A minibinder against the DjlA N-terminal domain-containing protein of Rhodobacterales

The target is a co-chaperone DjlA N-terminal domain-containing protein from Rhodobacterales.

Target sequence: MFERLKSFFHHRAAPAKPLHELDAAHAMGALLVKVAIADHTYLFEEVEQIDRILAEAYHLKPLQAAKMRAECERLAFEMPGIEEMAARIRDGVDYEHRRAAVEAMWKLAEIDGISDADETALVELIEDHLGLERTDSEEARASAVIP

Starting minibinder sequence: QSAKERALSFVFRLMPKLAPIAAKAVEEEEGEEDGEEKEARAESFAFLFASLILDVSLELARRQ

Backbone model:
Amino acid sequence: MFERLKSFFHHRAAPAKPLHELDAAHAMGALLVKVAIADHTYLFEEVEQIDRILAEAYHLKPLQAAKMRAECERLAFEMPGIEEMAARIRDGVDYEHRRAAVEAMWKLAEIDGISDADETALVELIEDHLGLERTDSEEARASAVIP
Amino acid sequence: QSAKERALSFVFRLMPKLAPIAAKAVEEEEGEEDGEEKEARAESFAFLFASLILDVSLELARRQ
């Protein structure tokens, strides 16, 4: 299931800190777990794939990889829902940097050869959740399209 | 590719672009914070952004 995504992990540095509340490696692992459980089909094969990805990316023995996966599972299960995540971002990140994040999303969508309807809908929903004004949303889209 | 793989791929490609934005946001807010605390806040916000984007993307895929 996740074979095409392995390359994103092979370019990561080994985790510098043991069992910290959050670091980049645990964040990416938690996102992988969130997708694996999204349709309630979290199976042995997916668990094995996640462990293999983590072990290879971070040079972990099998037990260490399983422990890291368990930490990633905890992060994934503890994440709040969409509305609360959006509220935390609005409270903790100022308007201009929230706008910068959306500009990055538009730029990435353009690289895919033109935003398809699904990517456009995604970015517009994110703009709504982040409290961006319509005028600023139009400017963010324009900035992403113009080289 | 499945919708799940597309959503993860988009978020993973976006993560390197989000990290410096989050770092700048934390750095510009307060100059007195411990550098380690600033880095942790930046990582937390980058994770929140990524997780929000992923969940919204998965929800859109379910509606189709």

All structures and all changes in binding described here are computational predictions, and none has been confirmed by measurement.

The first step makes the mutation E43A in helix 2 of the starting design, which serves as the template, meaning the best design so far. With E43A in place, predicted binding stays level. The glutamate only grazes L22 and D23 of the target, and the alanine keeps a faint contact with L22. Removing a negative charge beside an aspartate might be expected to help, but the glutamate appears too loosely engaged for its loss to matter. The template keeps E43.

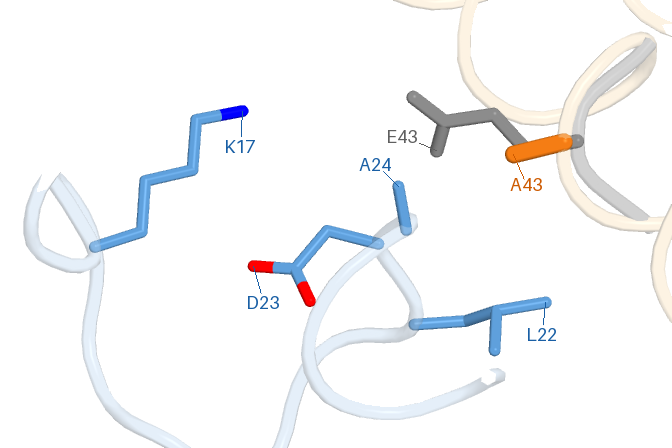
E43A near target residues K17, L22, D23 and A24, with the old side chain in gray, the new one in orange and the target's residues in blue. In every panel, a dashed line is a polar contact in that particular model; the text counts only contacts that most of the models share.

The L8Q variant, altered in helix 1, is predicted to show much weaker binding than the template. The leucine sits in a hydrophobic cluster formed by F2, L5, L31, L32 and V35 of the target, whereas the glutamine touches only V35. The binder's nearby F12 also loses its hold on the target's F8 and F9. An amide is costly to bury without hydrogen-bonding partners, and the likely cause of the decline is that glutamine leaves this nonpolar pocket poorly filled. L8 stays.

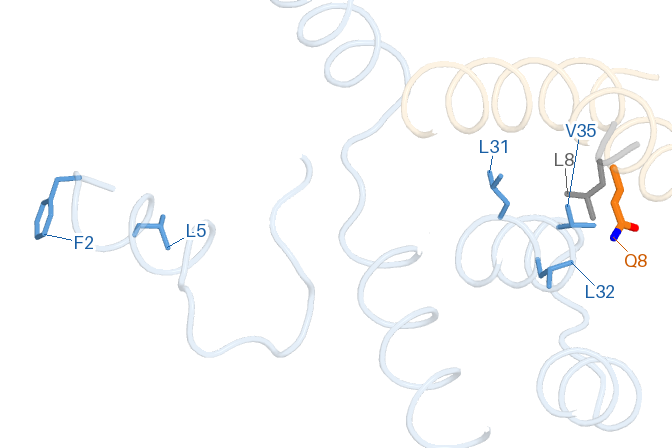
L8Q with target residues F2, L5, L31, L32 and V35.

L48N, in helix 2, is likely detrimental to binding relative to the template. The leucine lies against M85, R88 and I89 of the target. The shorter, polar asparagine keeps M85 and I89 but no longer reaches R88, and the binder's L52 and D55 both lose contact with M85. Methionine and isoleucine offer an amide little to bond with, so the loss probably reflects poorer nonpolar packing along this target helix. The mutation is not kept.

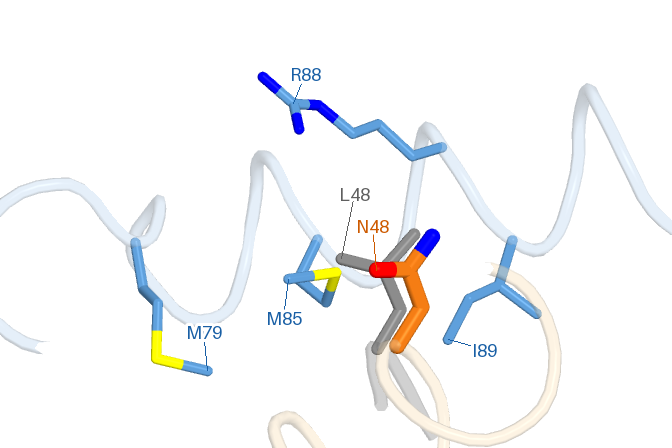
L48N with target residues M79, M85, R88 and I89.

After I53L, also in helix 2, the binder likely binds far more loosely. The isoleucine contacts M105, L122 and I126 of the target, and the leucine retains the latter two but gives up M105. The binder's F10 parts from M105 as well, and the hydrogen bond from its Q64 to the target's D118 disappears. The two side chains are isomers, but isoleucine branches one carbon closer to the backbone. The result suggests a site that reads shape closely, where equal hydrophobicity is not enough. I53 is retained.

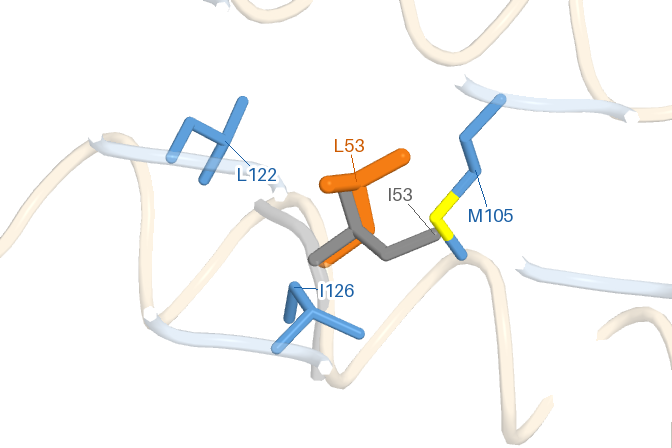
I53L with target residues M105, L122 and I126.

When A25Q is modeled in helix 1, the complex with the target is stabilized. The alanine touches only the target's H97. The glutamine extends to the adjoining target loop, where it rests on V93 and hydrogen bonds to the backbone of G92 and D94, and it both packs against and hydrogen bonds to H97. A longer side chain evidently uses surface that alanine leaves vacant, although this step cannot separate the value of the packing from that of the hydrogen bonds. The A25Q variant becomes the template.

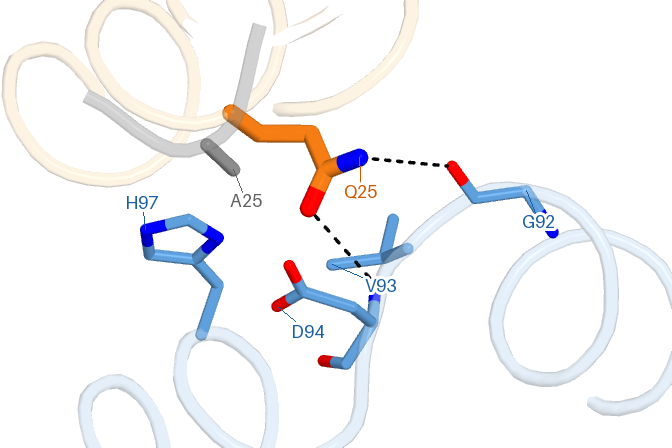
A25Q with target residues G92, V93, D94 and H97.

With L52I in place in helix 2, computed binding is essentially unchanged. The leucine occupies a hydrophobic patch made of the target's I82, M85, A86, I89 and I126, and the isoleucine keeps all of these except I126. The same pair of isomers that differs so sharply at binder position 53 is interchangeable here, perhaps because most of the patch remains covered either way. The template keeps L52.

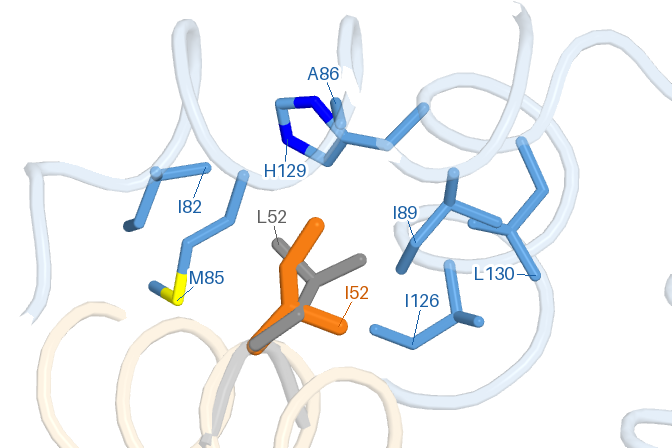
L52I with target residues I82, M85, A86, I89, I126, H129 and L130.

The L52F variant is expected to bind on a par with the template. The phenylalanine preserves the leucine's contacts and reaches on to H129 and L130 of the target. Meanwhile the binder's F49 loses L130, so the ring may partly be taking over surface that a neighbor already covers. This site appears to accept hydrophobic side chains of several shapes without rewarding extra size, and L52 again stays.

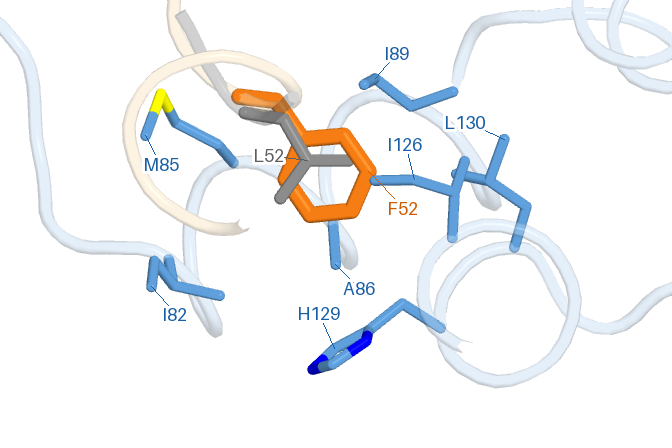
L52F with target residues I82, M85, A86, I89, I126, H129 and L130.

L8V is likely to be strongly detrimental to binding compared with the template. Like glutamine before it, valine keeps only the target's V35 and loses F2, L5, L31 and L32. Since valine is entirely nonpolar, polarity cannot be the common explanation. The pocket seems to require a side chain that is both hydrophobic and long enough to reach across it, and valine is also less favorable in a helix than leucine. The mutation is dropped.

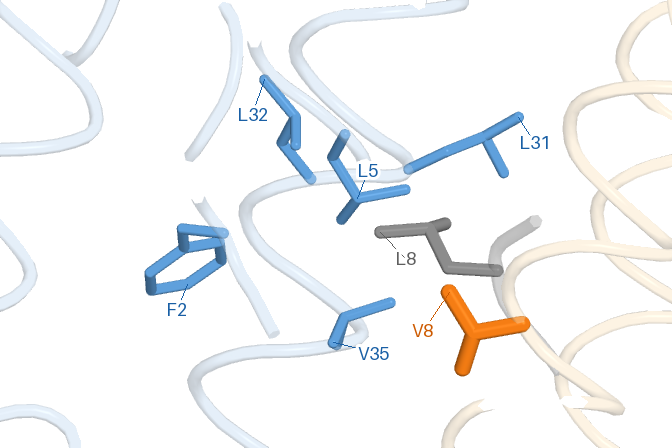
L8V with target residues F2, L5, L31, L32 and V35.

After F47I, in helix 2, the binder likely holds the target more loosely. The phenylalanine ring spans L22, A27, A30, L31, L75 and M79 of the target, residues from separate stretches of the chain that meet in one pocket. Isoleucine reaches only A27. A compact, branched side chain apparently cannot stand in for the length and flat face of the ring, and small contact gains elsewhere do not compensate. F47 remains.

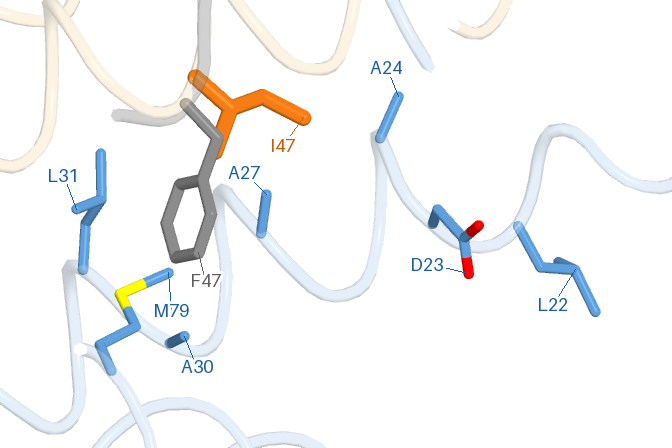
F47I with target residues L22, D23, A24, A27, A30, L31 and M79.

When F10L is modeled in helix 1, the complex is destabilized. The phenylalanine bridges two target helices, touching M105 and L108 on one and L122 on the other, while the leucine touches L108 alone. As at binder position 47, the smaller aliphatic residue probably leaves hydrophobic surface uncovered. This step and I53L both cost contact with the target's M105, which hints that it is an important packing partner. The template keeps F10.

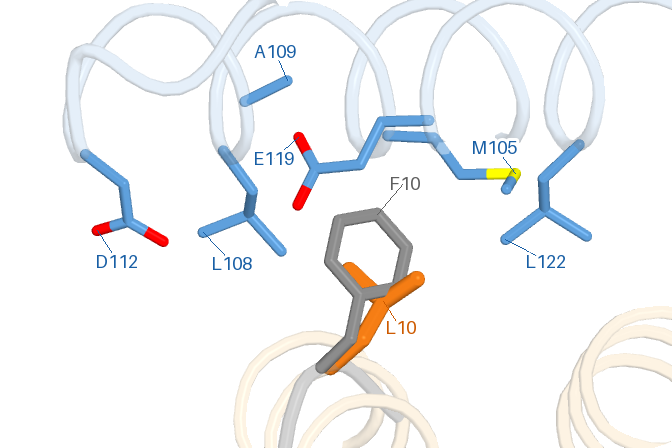
F10L with target residues M105, L108, A109, D112, E119 and L122.

With Q25Y in place, predicted binding falls steeply. The tyrosine still hydrogen bonds to the backbone of the target's G92 and packs against G92, V93 and H97, but the glutamine's hydrogen bonds to D94 and H97 are gone. These changes alone do not clearly account for so large a drop. One possibility is that a bulky, rigid ring fits poorly between the binder helix and the target loop. Q25 is retained.

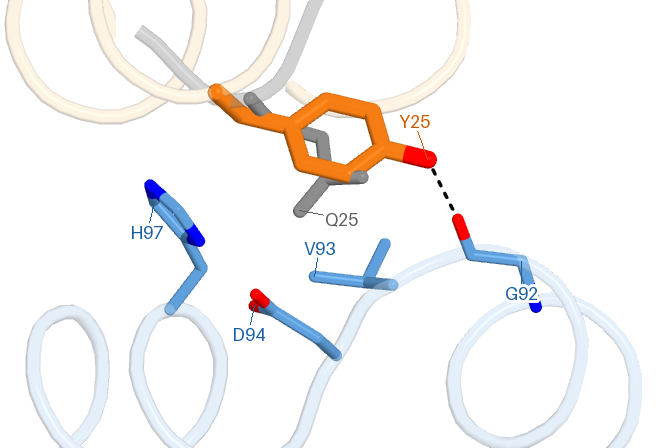
Q25Y with target residues G92, V93, D94 and H97.

The E43W variant is predicted to show stronger binding than the template. In the present template the glutamate lies against L22 and D23 of the target, and the tryptophan keeps both and extends to A24. Elsewhere, the binder's V11 gains contact with the target's L31, and its S51 packs against K34. Because alanine at position 43 is neutral, removal of the charge is unlikely to be the whole explanation. More plausibly, the broad indole covers target surface that neither smaller residue can. E43W joins A25Q in the template.

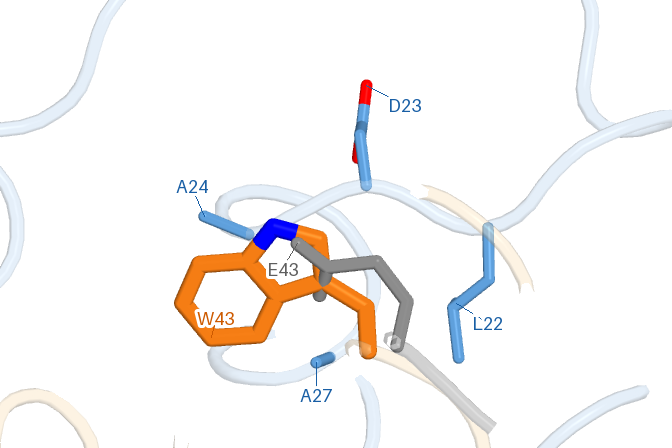
E43W with target residues L22, D23, A24 and A27.

F12M, in helix 1, is likely neutral for binding relative to the template. The phenylalanine contacts L5, F8, F9, M28 and L31 of the target, whereas the methionine keeps M28 and picks up L32. It is surprising that so much packing can be surrendered at no apparent cost, and the contacts do not explain it. A flexible, nonpolar methionine may simply find an equally good fit. F12 stays.

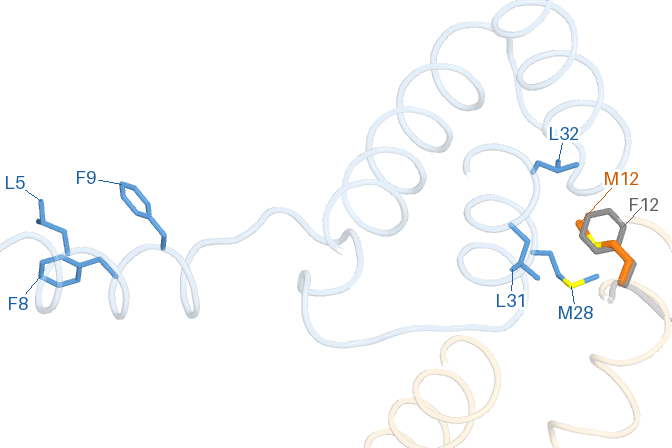
F12M with target residues L5, F8, F9, M28, L31 and L32.

After A19Q, also in helix 1, the binder likely binds as before. Neither residue makes a lasting contact with the target, and both are comfortable in a helix. The substitution that helps at binder position 25 presumably does nothing here because the longer side chain has no partner within reach. It is not carried forward.

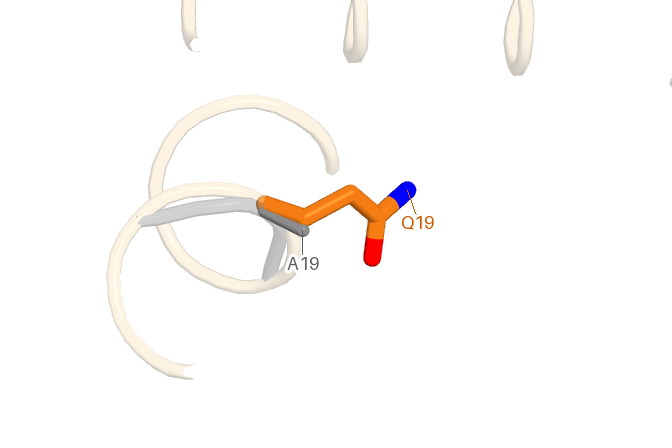
A19Q, with no target residue close enough to be drawn.

When F47Y is modeled, the stability of the complex is unaffected. The tyrosine keeps the full set of ring contacts, and its hydroxyl adds hydrogen bonds to the backbone of the target's L75 and A76. Such bonds may only repay the cost of taking the hydroxyl out of water. Together with F47I, this suggests that the aromatic ring is what the pocket values. The template keeps F47.

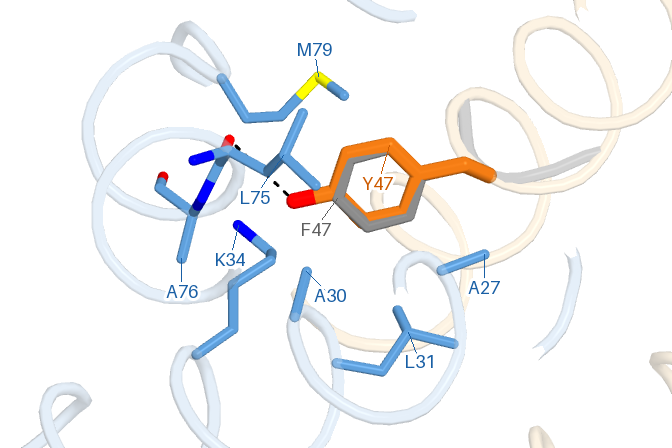
F47Y with target residues A27, A30, L31, K34, L75, A76 and M79.

With E39R in place in helix 2, modeled binding holds steady. Neither the glutamate nor the arginine is in stable contact with the target. Even a full reversal of charge seems to matter little when the side chain has no fixed partner and can remain solvated. E39 is left as it is.

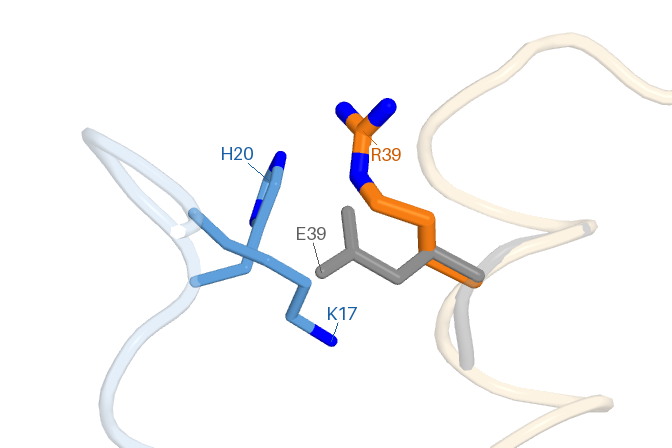
E39R with target residues K17 and H20.

The Q25I variant is expected to bind about as well as the template. Isoleucine packs against V93 and H97 of the target but forms none of the glutamine's hydrogen bonds, so those bonds appear dispensable when nonpolar packing takes their place. Across the residues tried at this position, size offers the most consistent reading: alanine falls short of V93, glutamine and isoleucine reach it, and tyrosine is probably too bulky. Q25 stays.

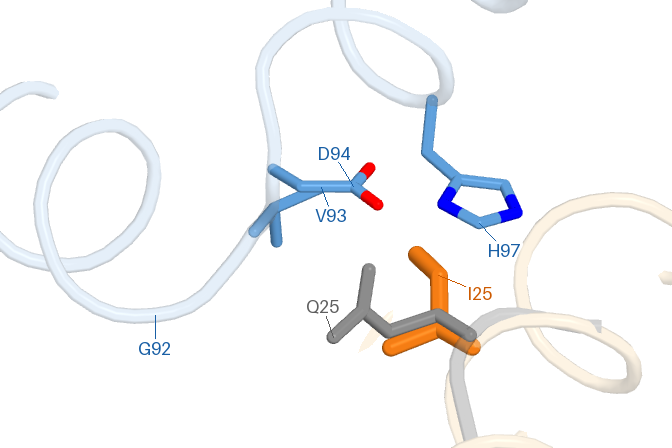
Q25I with target residues G92, V93, D94 and H97.

L48F is likely to weaken binding relative to the template. The leucine now contacts M79, M85 and I89 of the target, and the phenylalanine adds P80 and R88. However, the binder's adjacent F47 loses the target's L75, which suggests that the added ring crowds the site and disturbs its neighbor. More contact need not mean a better fit. With both asparagine and phenylalanine disfavored, L48 is retained.

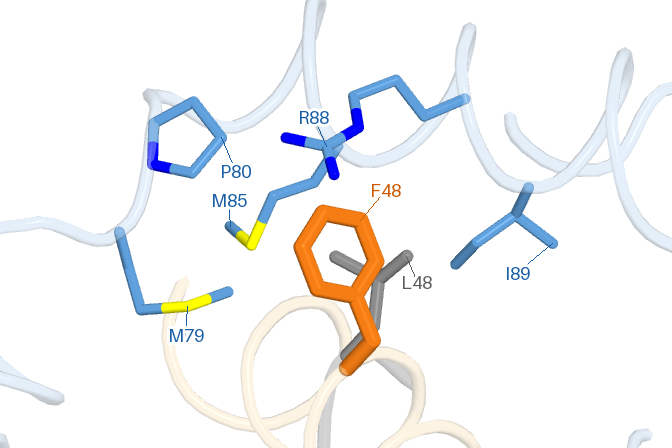
L48F with target residues M79, P80, M85, R88 and I89.

The best design overall is A25Q + E43W, which is predicted to bind far better than the starting design and has a confidently modeled interface.

Final minibinder sequence: QSAKERALSFVFRLMPKLAPIAAKQVEEEEGEEDGEEKEARAWSFAFLFASLILDVSLELARRQ

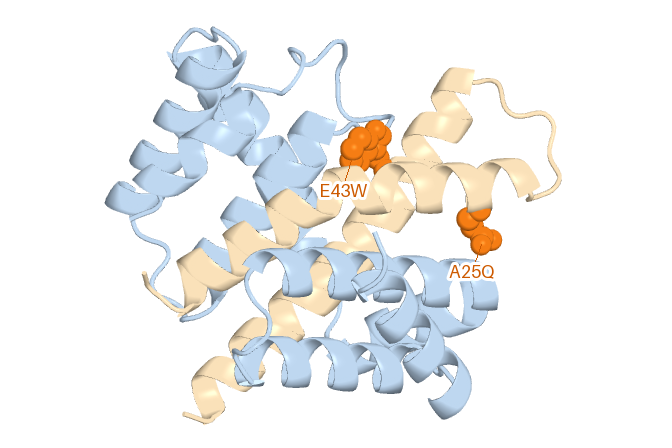
The whole final complex, with the target in pale blue, the binder in pale orange and the side chains changed by A25Q + E43W as orange spheres.

For this target, the predictions favor a closely fitted hydrophobic core presented by both binder helices. The most sensitive positions tested are L8, which fills the pocket around the target's L5, L31 and L32, and I53, whose shape suits the target's M105, L122 and I126. The predictions also favor aromatic rings at binder positions 10 and 47, with either phenylalanine or tyrosine at 47, and leucine at 48. Positions 12 and 52 accept the other hydrophobic residues tried, and positions 19 and 39 appear indifferent. The salt bridges from the binder's K4, R13 and D55 to the target's D39, D112 and K34 flank this core, but their contribution is untested.

The predicted gains come from the margins of the interface, with a medium-sized side chain at binder position 25 against the target's V93 and H97, and a tryptophan at 43 over the target's L22 to A24. The predictions argue against shrinking the anchors at binder positions 8, 10 and 47, placing polar amides at 8 or 48, shifting the branch point at 53, and introducing aromatic bulk at 25 or 48.